Designing a minibinder against the DNA polymerase III chi subunit

The surface this binder covers on the chi subunit of gammaproteobacterial DNA polymerase III is made of short helical stretches and the loops between them, with aromatic side chains set among polar and charged ones. The starting design, a helical protein of 92 residues, lays its third and fourth helices across this patch. All structures and outcomes here come from model predictions, and none has been measured.

Target sequence: MVSVNFYILPDDQISSLQQYACKIAEKNWLSGKRVLIQTDSEGASRQLDELLWNVRKDSFIPHGIATLEAPDRQQPILLSHQKVTDTDFQHIINLSSRTSDINTQPDTTEPAAQNSPLNELVIDELLNQNEQRKQTGRLHYKIYRDLGYTLQHHTLESIHD

Starting binder: MKTKKEIVEELRNRLKEVLDKYLEVEGLTIEEAKNDPEVSVSARAGAWALEAADYFLEKEATESKYQLLAEAMSSLIERLEEELEELEEENQ

Folding the sequences together gives this model.
């Protein structure tokens, strides 16, 4: 089962999206989940890397950039501007122009494979008031709807909650 | 005066020492602890911080990365020492 949450932030600042992404990533890692943050560029991944290093001085949030070698590649929070083949993510946070369709089991055409369903996957699509990002969000919504995913929508009034 | 890399190396060694002791009391290895949500957050974060330190010491890192990791490890060592003391009191 795949659930998609569209979070719509009240401003148009990329920094607010990135801060919120880090908050969600930490929450899910603390609960024992492996998390993917999808980005559009190596530069965006490096910005998130810097933010995750600086979230709190009295804790360490383990993370890595997917294009780097181990140990980064195996971290429980992975940042990637490219498609990854890992199958063990339970949570995907999407800041990119690509849809989140990471299901590396190649198909469900085998009857036995259908008896080993994909674990519950949550996709968080982060949007804001930027027009291009809103257009991307509308496109992603249609694609996920056509795939039959469960869609929910959350309008945030404050990024500091 | 020590460089930030030298500080990271010293903290990495100290973090490993306290983490090994903590996990021995729990009956766990560092690898078992890394992704176990039932394990202390400080121990889980410490295990991953240790791996990051080893990577930065092998591959040159920026001074800002050394500083950030040193601050994180210092805090983790302090928390783990407190948690270890509590565990040892319970086992007396």
């Amino acid at each position: 089962m795949v659930s998609v949450n569209f979070y719509i932030l009240p401003d148009d600042q990329i920094s607010s999206l990135q801060q919120y992404a880090c908050k969600i990533a930490e929450k899910n890692w603390l609960s024992g989940k492996r998390v993917l943050i999808q980005t559009d560029s190596e530069g965006a991944s490096r910005q998130l890397d810097e933010l995750l290093w600086n979230v709190r001085k009295d804790s360490f949030i383990p993370h890595g950039i997917a294009t780097l070698e181990a140990p980064d590649r195996q971290q429980p929070i992975l940042l990637s501007h490219q498609k990854v083949t890992d199958t063990d993510f339970q949570h995907i946070i999407n800041l990119s122009s690509r849809t989140s369709d990471i299901n590396t089991q190649p198909d469900t055409t085998e009857p036995a494979a259908q008896n080993s369903p994909l674990n519950e996957l949550v996709i968080d699509e982060l949007l804001n008031q930027n027009e291009q990002r809103k257009q991307t969000g509308r496109l992603h919504y249609k694609i996920y709807r056509d795939l039959g995913y469960t869609l929910q929508h959350h309008t945030l009034e404050s990024i500091h909650d | 005066m020590k460089t930030k890399k030298e500080i990271v190396e010293e903290l990495r060694n100290r973090l490993k020492e306290v983490l090994d002791k903590y996990l021995e009391v729990e009956g766990l290895t560092i690898e078992e602890a890394k992704n176990d949500p039932e394990v202390s957050v400080s121990a889980r974060a410490g295990a991953w911080a240790l791996e990051a330190a080893d990577y930065f010491l092998e591959k040159e890192a920026t001074e800002s990365k050394y500083q950030l990791l040193a601050e994180a490890m210092s805090s983790l060592i302090e928390r783990l020492e407190e948690e270890l003391e509590e565990l040892e009191e319970e086992n007396q």

Each round mutates the incumbent, the best binder so far, and is judged against it. Mutations are always in the binder, and target residues are marked as such.

Round 1 changes arginine 44 to histidine and glutamate 51 to histidine, both in the third helix. Arg44 hydrogen bonds to the backbone of target Leu30, and Glu51 rests on target Pro71. The pair is computed to be unfavorable and is dropped. The variant cannot be placed reliably on the target. Histidine may be too short to replace arginine's backbone bond, though either mutation could be responsible.

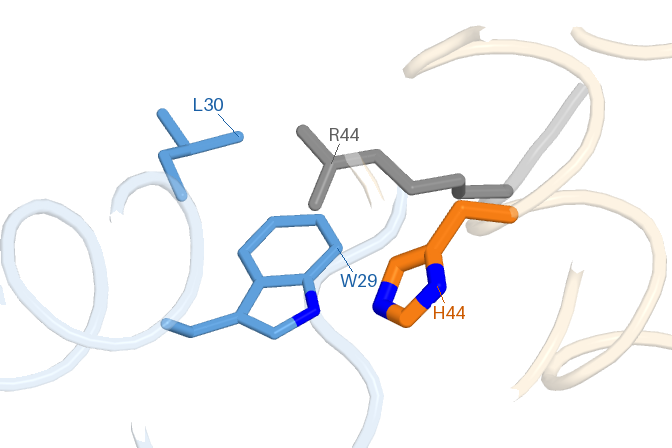
Arginine 44 to histidine near target Trp29 and Leu30, with the old side chain gray, the new one orange and target residues blue. Here and below, any dashes link polar atoms that lie close in one sampled model; the text follows the consensus of the predictions, so the two can differ.

Round 2 mutates tryptophan 48 to serine. This third-helix ring lies against target Phe60, Pro62, Gln75 and Pro76. The mutation is computed to be strongly unfavorable, so Trp48 stays. No dependable binding pose emerges, probably because serine cannot cover the broad surface that the indole fills.

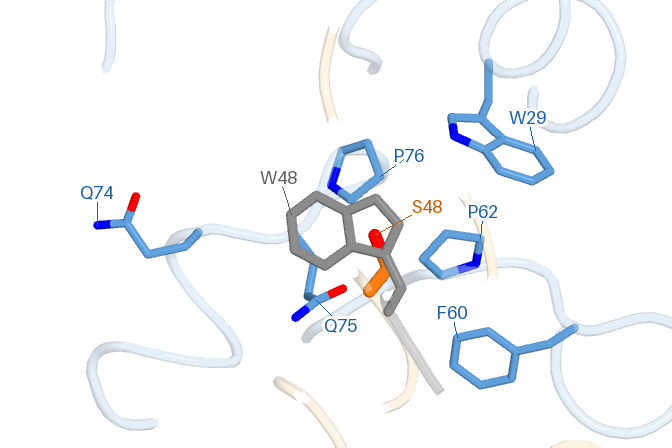
Tryptophan 48 to serine, with target Phe60, Pro62, Gln75 and Pro76.

Round 3 combines tryptophan 48 to arginine with leucine 68 to aspartate, where Leu68 in the fourth helix touches target Trp53. Computed to be strongly unfavorable, the variant is discarded. Its placement is uncertain. Both mutations put charge where nonpolar packing was, and round 2 suggests that losing the tryptophan could suffice.

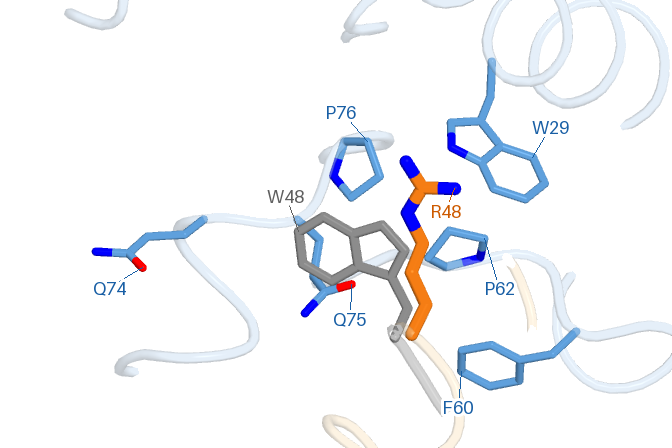
Tryptophan 48 to arginine, laid onto the earlier pose, near target Phe60, Pro62, Gln75 and Pro76.

Round 4 changes glutamate 51 to glutamine at the contact with target Pro71. This is computed to be favorable and becomes the incumbent. Gln51 keeps that contact and adds a hydrogen bond to target Gln75. An amide can donate as well as accept hydrogen bonds, which may help here.

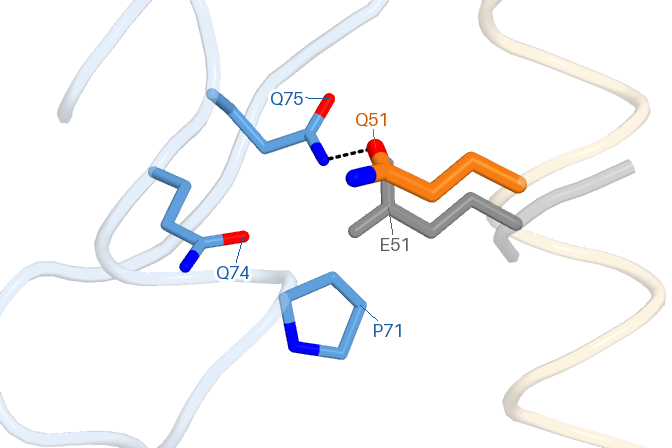
Glutamate 51 to glutamine beside target Pro71, Gln74 and Gln75.

Round 5 pairs asparagine 35 to arginine with alanine 52 to threonine. Asn35, in the second helix, grazes target Trp29, Gly32 and Pro76, while Ala52, in the third, touches target Phe60. The pair is computed to be favorable, and both are carried forward. Thr52 reaches target Trp53 as well as Phe60, whereas Arg35 only brushes target Gln74. Binder Trp48 also gains target Gln74, Gln51 trades its bond to target Gln75 for one to the Pro71 backbone, and binder Lys59 forms a salt bridge with target Glu69. Better filling between the aromatic rings is a plausible cause, but neither mutation is tested alone.

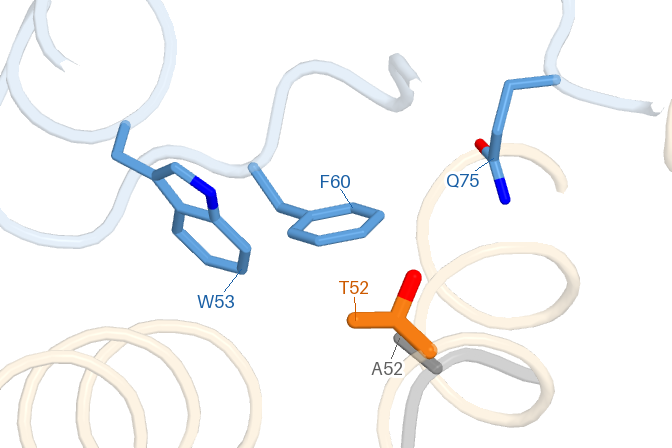
Alanine 52 to threonine with target Trp53, Phe60 and Gln75.

Round 6 takes glutamine 51 to glutamate. In the incumbent, Gln51 hydrogen bonds to target Gln74 and the backbone of target Pro71. The reversal is computed to be neutral and is not kept. Glu51 only skims Pro71, and the Lys59 salt bridge disappears. These polar links seem dispensable, so glutamine's earlier advantage may depend on its surroundings.

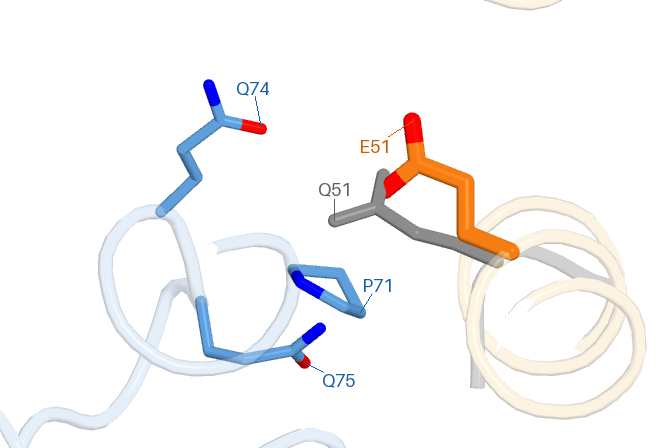
Glutamine 51 to glutamate near target Pro71, Gln74 and Gln75.

Round 7 mutates alanine 45 to valine, at a third-helix site in light contact with target Trp29 and Phe60. The effect is computed to be neutral, and alanine remains. Valine meets both rings more fully, but the backbone bonds from Arg44 to target Trp29 and from Gln51 to target Pro71 are lost, as is the Lys59 salt bridge. Gains and losses may cancel.

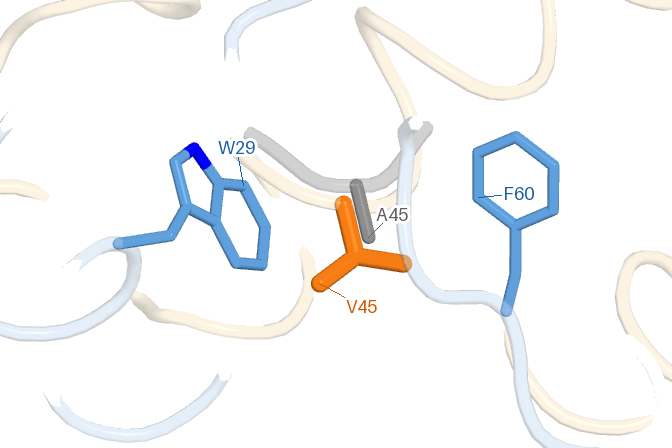
Alanine 45 to valine beside target Trp29 and Phe60.

Round 8 joins aspartate 36 to asparagine, in a loop with no steady target contact, with glutamine 51 to glutamate, at the bonds to target Pro71 and Gln74. Together they are computed to be neutral, leaving the incumbent in place. Asn36 stays clear of the target, and Glu51 rests on Pro71 without either bond, which again suggests that they matter little.

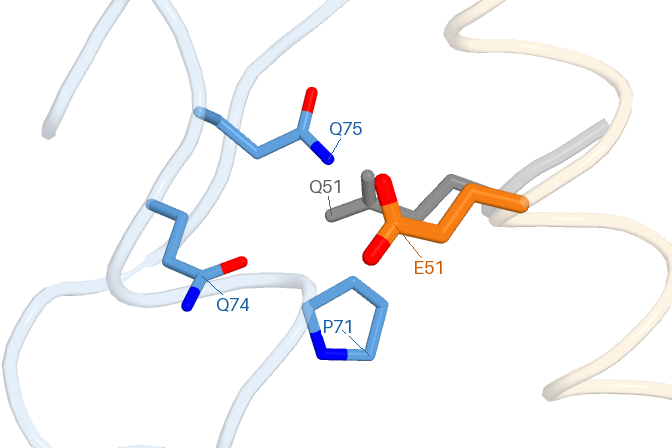
Glutamine 51 to glutamate, with target Pro71, Gln74 and Gln75 drawn.

Round 9 makes valine 41 to proline and serine 75 to glycine. Val41, early in the third helix, touches target Leu30, and Ser75, in the fourth, touches target Asp58. This variant is computed to be favorable and takes over as incumbent. Pro41 keeps the Leu30 contact, Gly75 has little contact with Asp58, and Gln51 loses its backbone bond. The contacts do not explain the gain, although proline often suits the first turn of a helix.

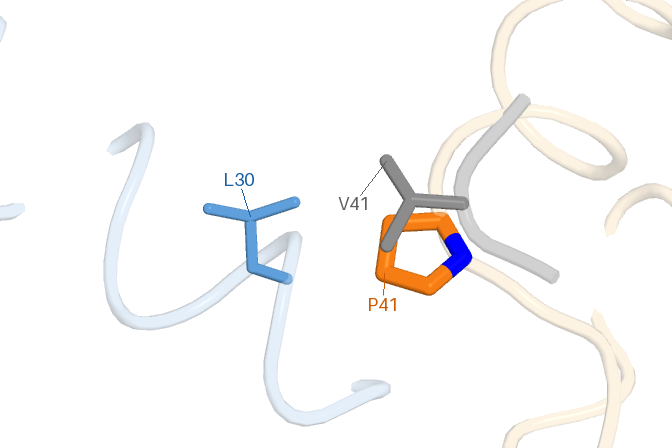
Valine 41 to proline next to target Leu30.

Round 10 tries proline 41 to valine, beside target Leu30, with tyrosine 55 to phenylalanine, where the third-helix ring lies on target Pro71. The result is computed to be neutral, and neither is adopted. Val41 still meets Leu30, and Phe55 reaches target Glu69 as well as Pro71. Binder Pro37 settles against target Gly32, while Gln51 leaves Pro71. Neither the proline nor the tyrosine hydroxyl appears essential.

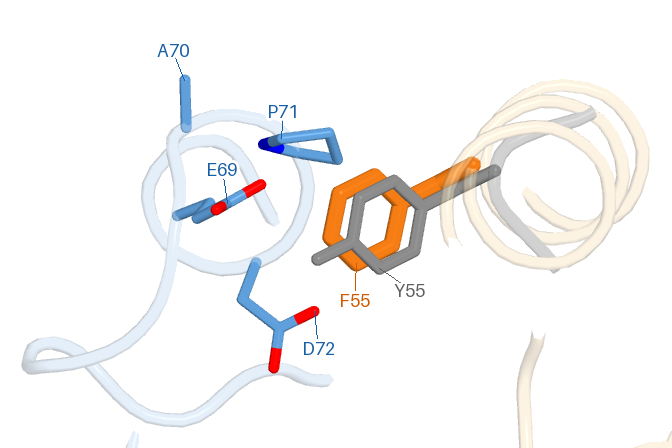
Tyrosine 55 to phenylalanine by target Glu69, Ala70, Pro71 and Asp72.

Round 11 changes lysine 65 to leucine and glycine 75 to histidine in the fourth helix. Lys65 forms a salt bridge with target Asp49 and leans on target Trp53, and Gly75 just reaches target Asp58. Computed to be unfavorable, the pair is set aside. Leu65 retains Trp53 but cannot pair with the acid, His75 presses on Asp58, and Thr52 loses target Phe60. The missing charge pair or the added bulk could each be the cause.

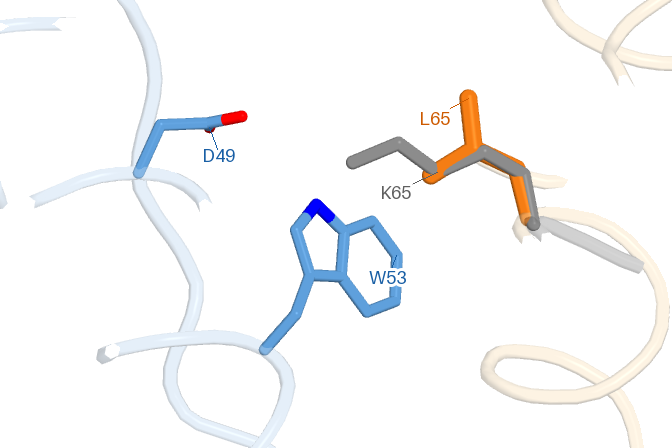
Lysine 65 to leucine with target Asp49 and Trp53.

Round 12 mutates glutamate 63 to asparagine at a fourth-helix position with no lasting target contact. It is computed to be neutral and is not retained. Asn63 makes no steady contact either, which probably accounts for the indifference.

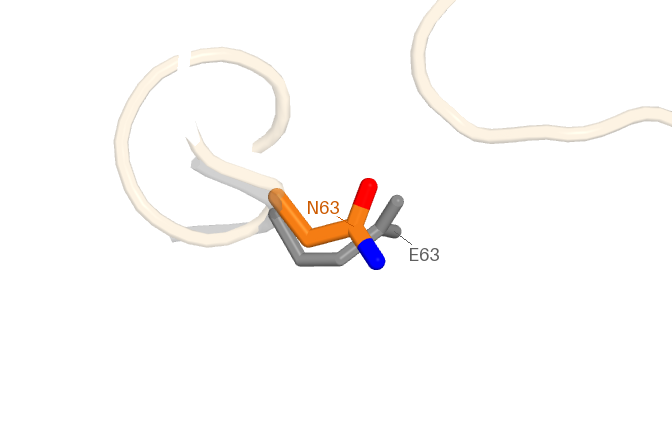
Glutamate 63 to asparagine, with no target residue near enough to draw.

Round 13 brings leucine 68 to serine and glutamate 71 to tyrosine. These fourth-helix residues touch target Trp53 and Lys57, respectively. The pair is computed to be neutral, so the incumbent stands. Each new side chain keeps its predecessor's partner, suggesting that this stretch tolerates changes in size and polarity.

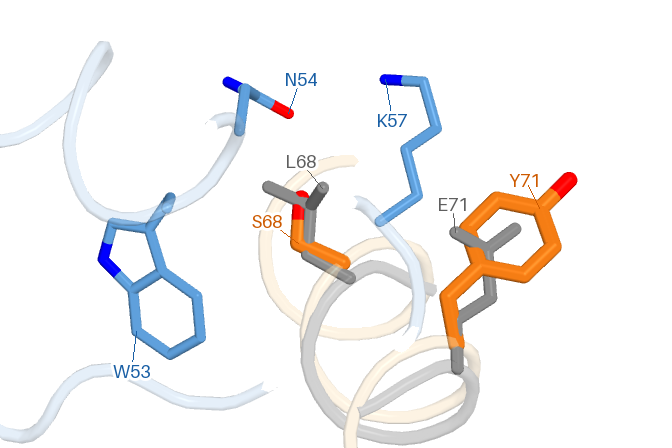
Leucine 68 to serine and glutamate 71 to tyrosine near target Trp53, Asn54 and Lys57.

Round 14 combines alanine 45 to isoleucine with leucine 69 to valine. Ala45 touches target Phe60, and Leu69, in the fourth helix, spans target Trp53 and Phe60. The combination is computed to be strongly unfavorable and is dropped. Ile45 adds target Trp29, but Val69 no longer reaches Phe60, Pro41 loses target Leu30, and Trp48 loses target Gln74. Isoleucine may exceed the room that accommodated valine at 45, or the shorter residue at 69 may leave a gap.

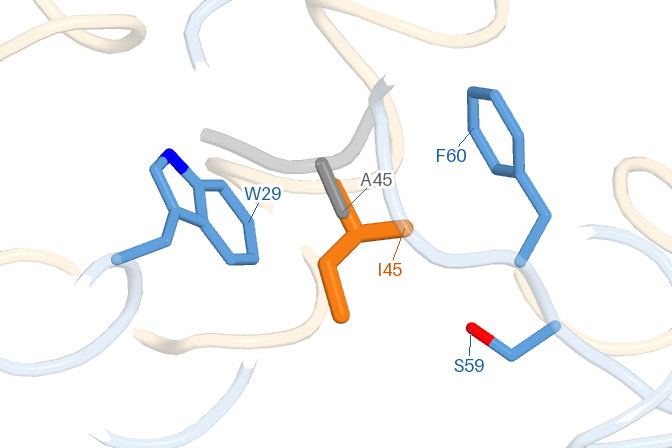
Alanine 45 to isoleucine with target Trp29, Ser59 and Phe60.

Round 15 makes proline 37 to serine and alanine 49 to glutamate. Pro37, in a loop, grazes target Gly32, and Ala49, in the third helix, sits against target Phe60. These are computed to be strongly unfavorable, and both are discarded. Ser37 and Glu49 keep the same partners, but Leu69 loses Phe60 and Lys65 loses its salt bridge to target Asp49. A larger, charged side chain probably fits poorly against the ring, though a looser loop could contribute.

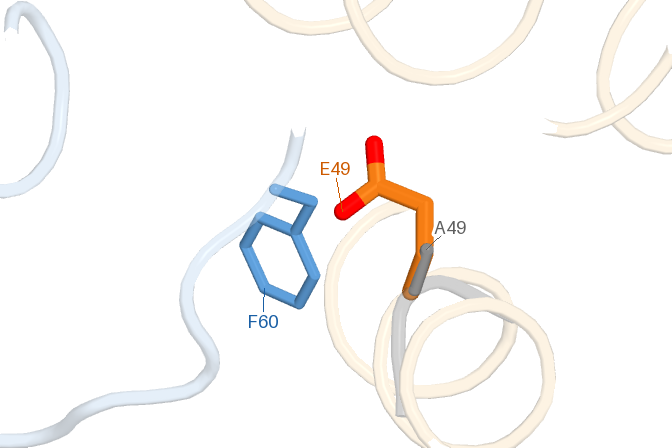
Alanine 49 to glutamate against target Phe60.

Round 16 changes leucine 68 to threonine, beside target Trp53. The change is computed to be neutral, and leucine stays. Thr68 still touches Trp53, and Tyr55 picks up target Glu69. As with serine, a small uncharged side chain seems sufficient here.

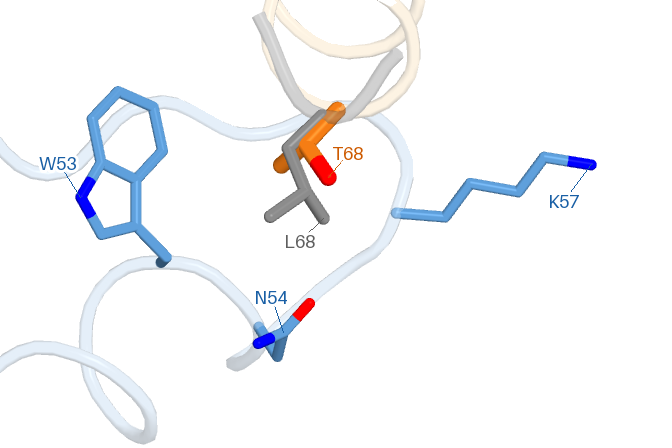
Leucine 68 to threonine near target Trp53, Asn54 and Lys57.

Round 17 pairs arginine 35 to lysine with arginine 44 to histidine. Arg35 lies near the like charge of target Arg34, while Arg44 bonds to the backbone of target Trp29 and Leu30 and rests on Leu30. The variant is computed to be strongly unfavorable and is not kept. Lys35 has no steady contact, and His44 touches Trp29 without the backbone bonds. The binder shifts, with Pro41 leaving target Leu30 and Trp48 leaving target Gln74 and Pro76. Together with round 1, this points to Arg44 as an anchor, although it is never mutated alone.

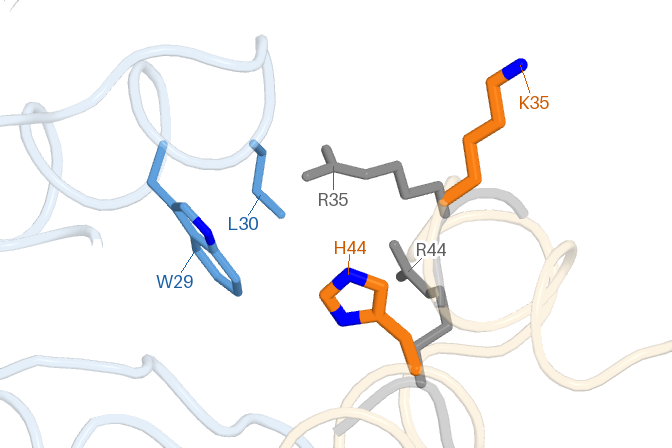
Arginine 44 to histidine and arginine 35 to lysine, with the old binder laid onto the new pose and target Trp29 and Leu30 drawn.

Round 18 joins proline 37 to serine, at the faint contact with target Gly32, with leucine 69 to arginine, against target Trp53 and Phe60. The pair is computed to be strongly unfavorable, and the incumbent remains. Ser37 brushes target Ser31 and Gly32. Arg69 keeps Trp53 but loses Phe60, which binder Leu76 now touches. Charge is likely unwelcome between these rings, but Ser37 also appears in round 15 and may share the blame.

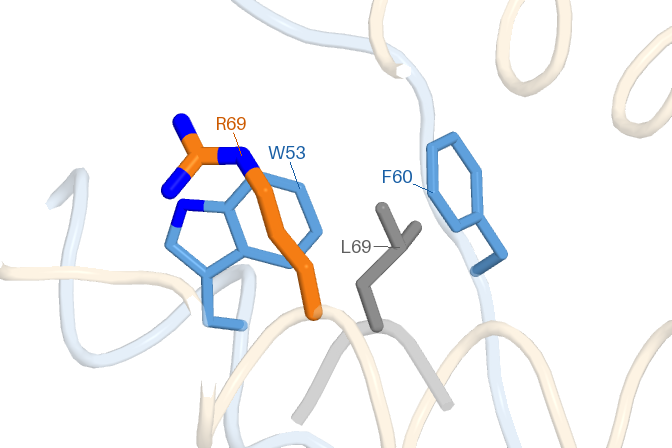
Leucine 69 to arginine beside target Trp53 and Phe60.

The best design is the round 9 incumbent, which carries Arg35, Pro41, Gln51, Thr52 and Gly75. It is computed to be far more favorable than the start, with a confidently predicted interface.

Final binder: MKTKKEIVEELRNRLKEVLDKYLEVEGLTIEEAKRDPEVSPSARAGAWALQTADYFLEKEATESKYQLLAEAMSGLIERLEEELEELEEENQ

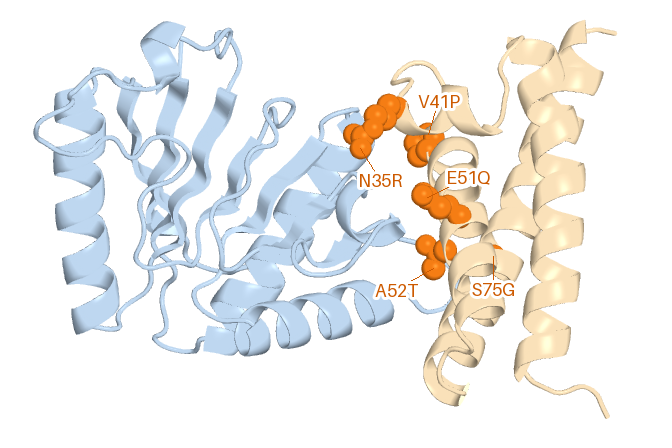
The whole final complex, with the target pale blue, the binder pale orange and side chains that differ from the start as orange spheres.

The predictions favor a binder that fits closely around target Trp53 and Phe60, with small residues at 45 and 49, threonine at 52, phenylalanine at 56 and leucine at 69. The clearest single requirement is the large ring of Trp48, over target Pro62, Gln74, Gln75 and Pro76. On either side, the favored designs keep Arg44 on the backbone of target Trp29 and Leu30, Lys65 paired with target Asp49, and an aromatic residue at 55 on target Pro71. Glutamine at 51 helps in one setting only, and positions 36, 41, 63, 68 and 71 accept some variation.

The predictions argue against replacing Trp48. On the weaker evidence of paired mutations, they also disfavor shortening Arg44, placing charge at 49 or 69, shrinking Leu69, enlarging 45 beyond valine, adding bulk at 75, and removing Lys65 or Pro37.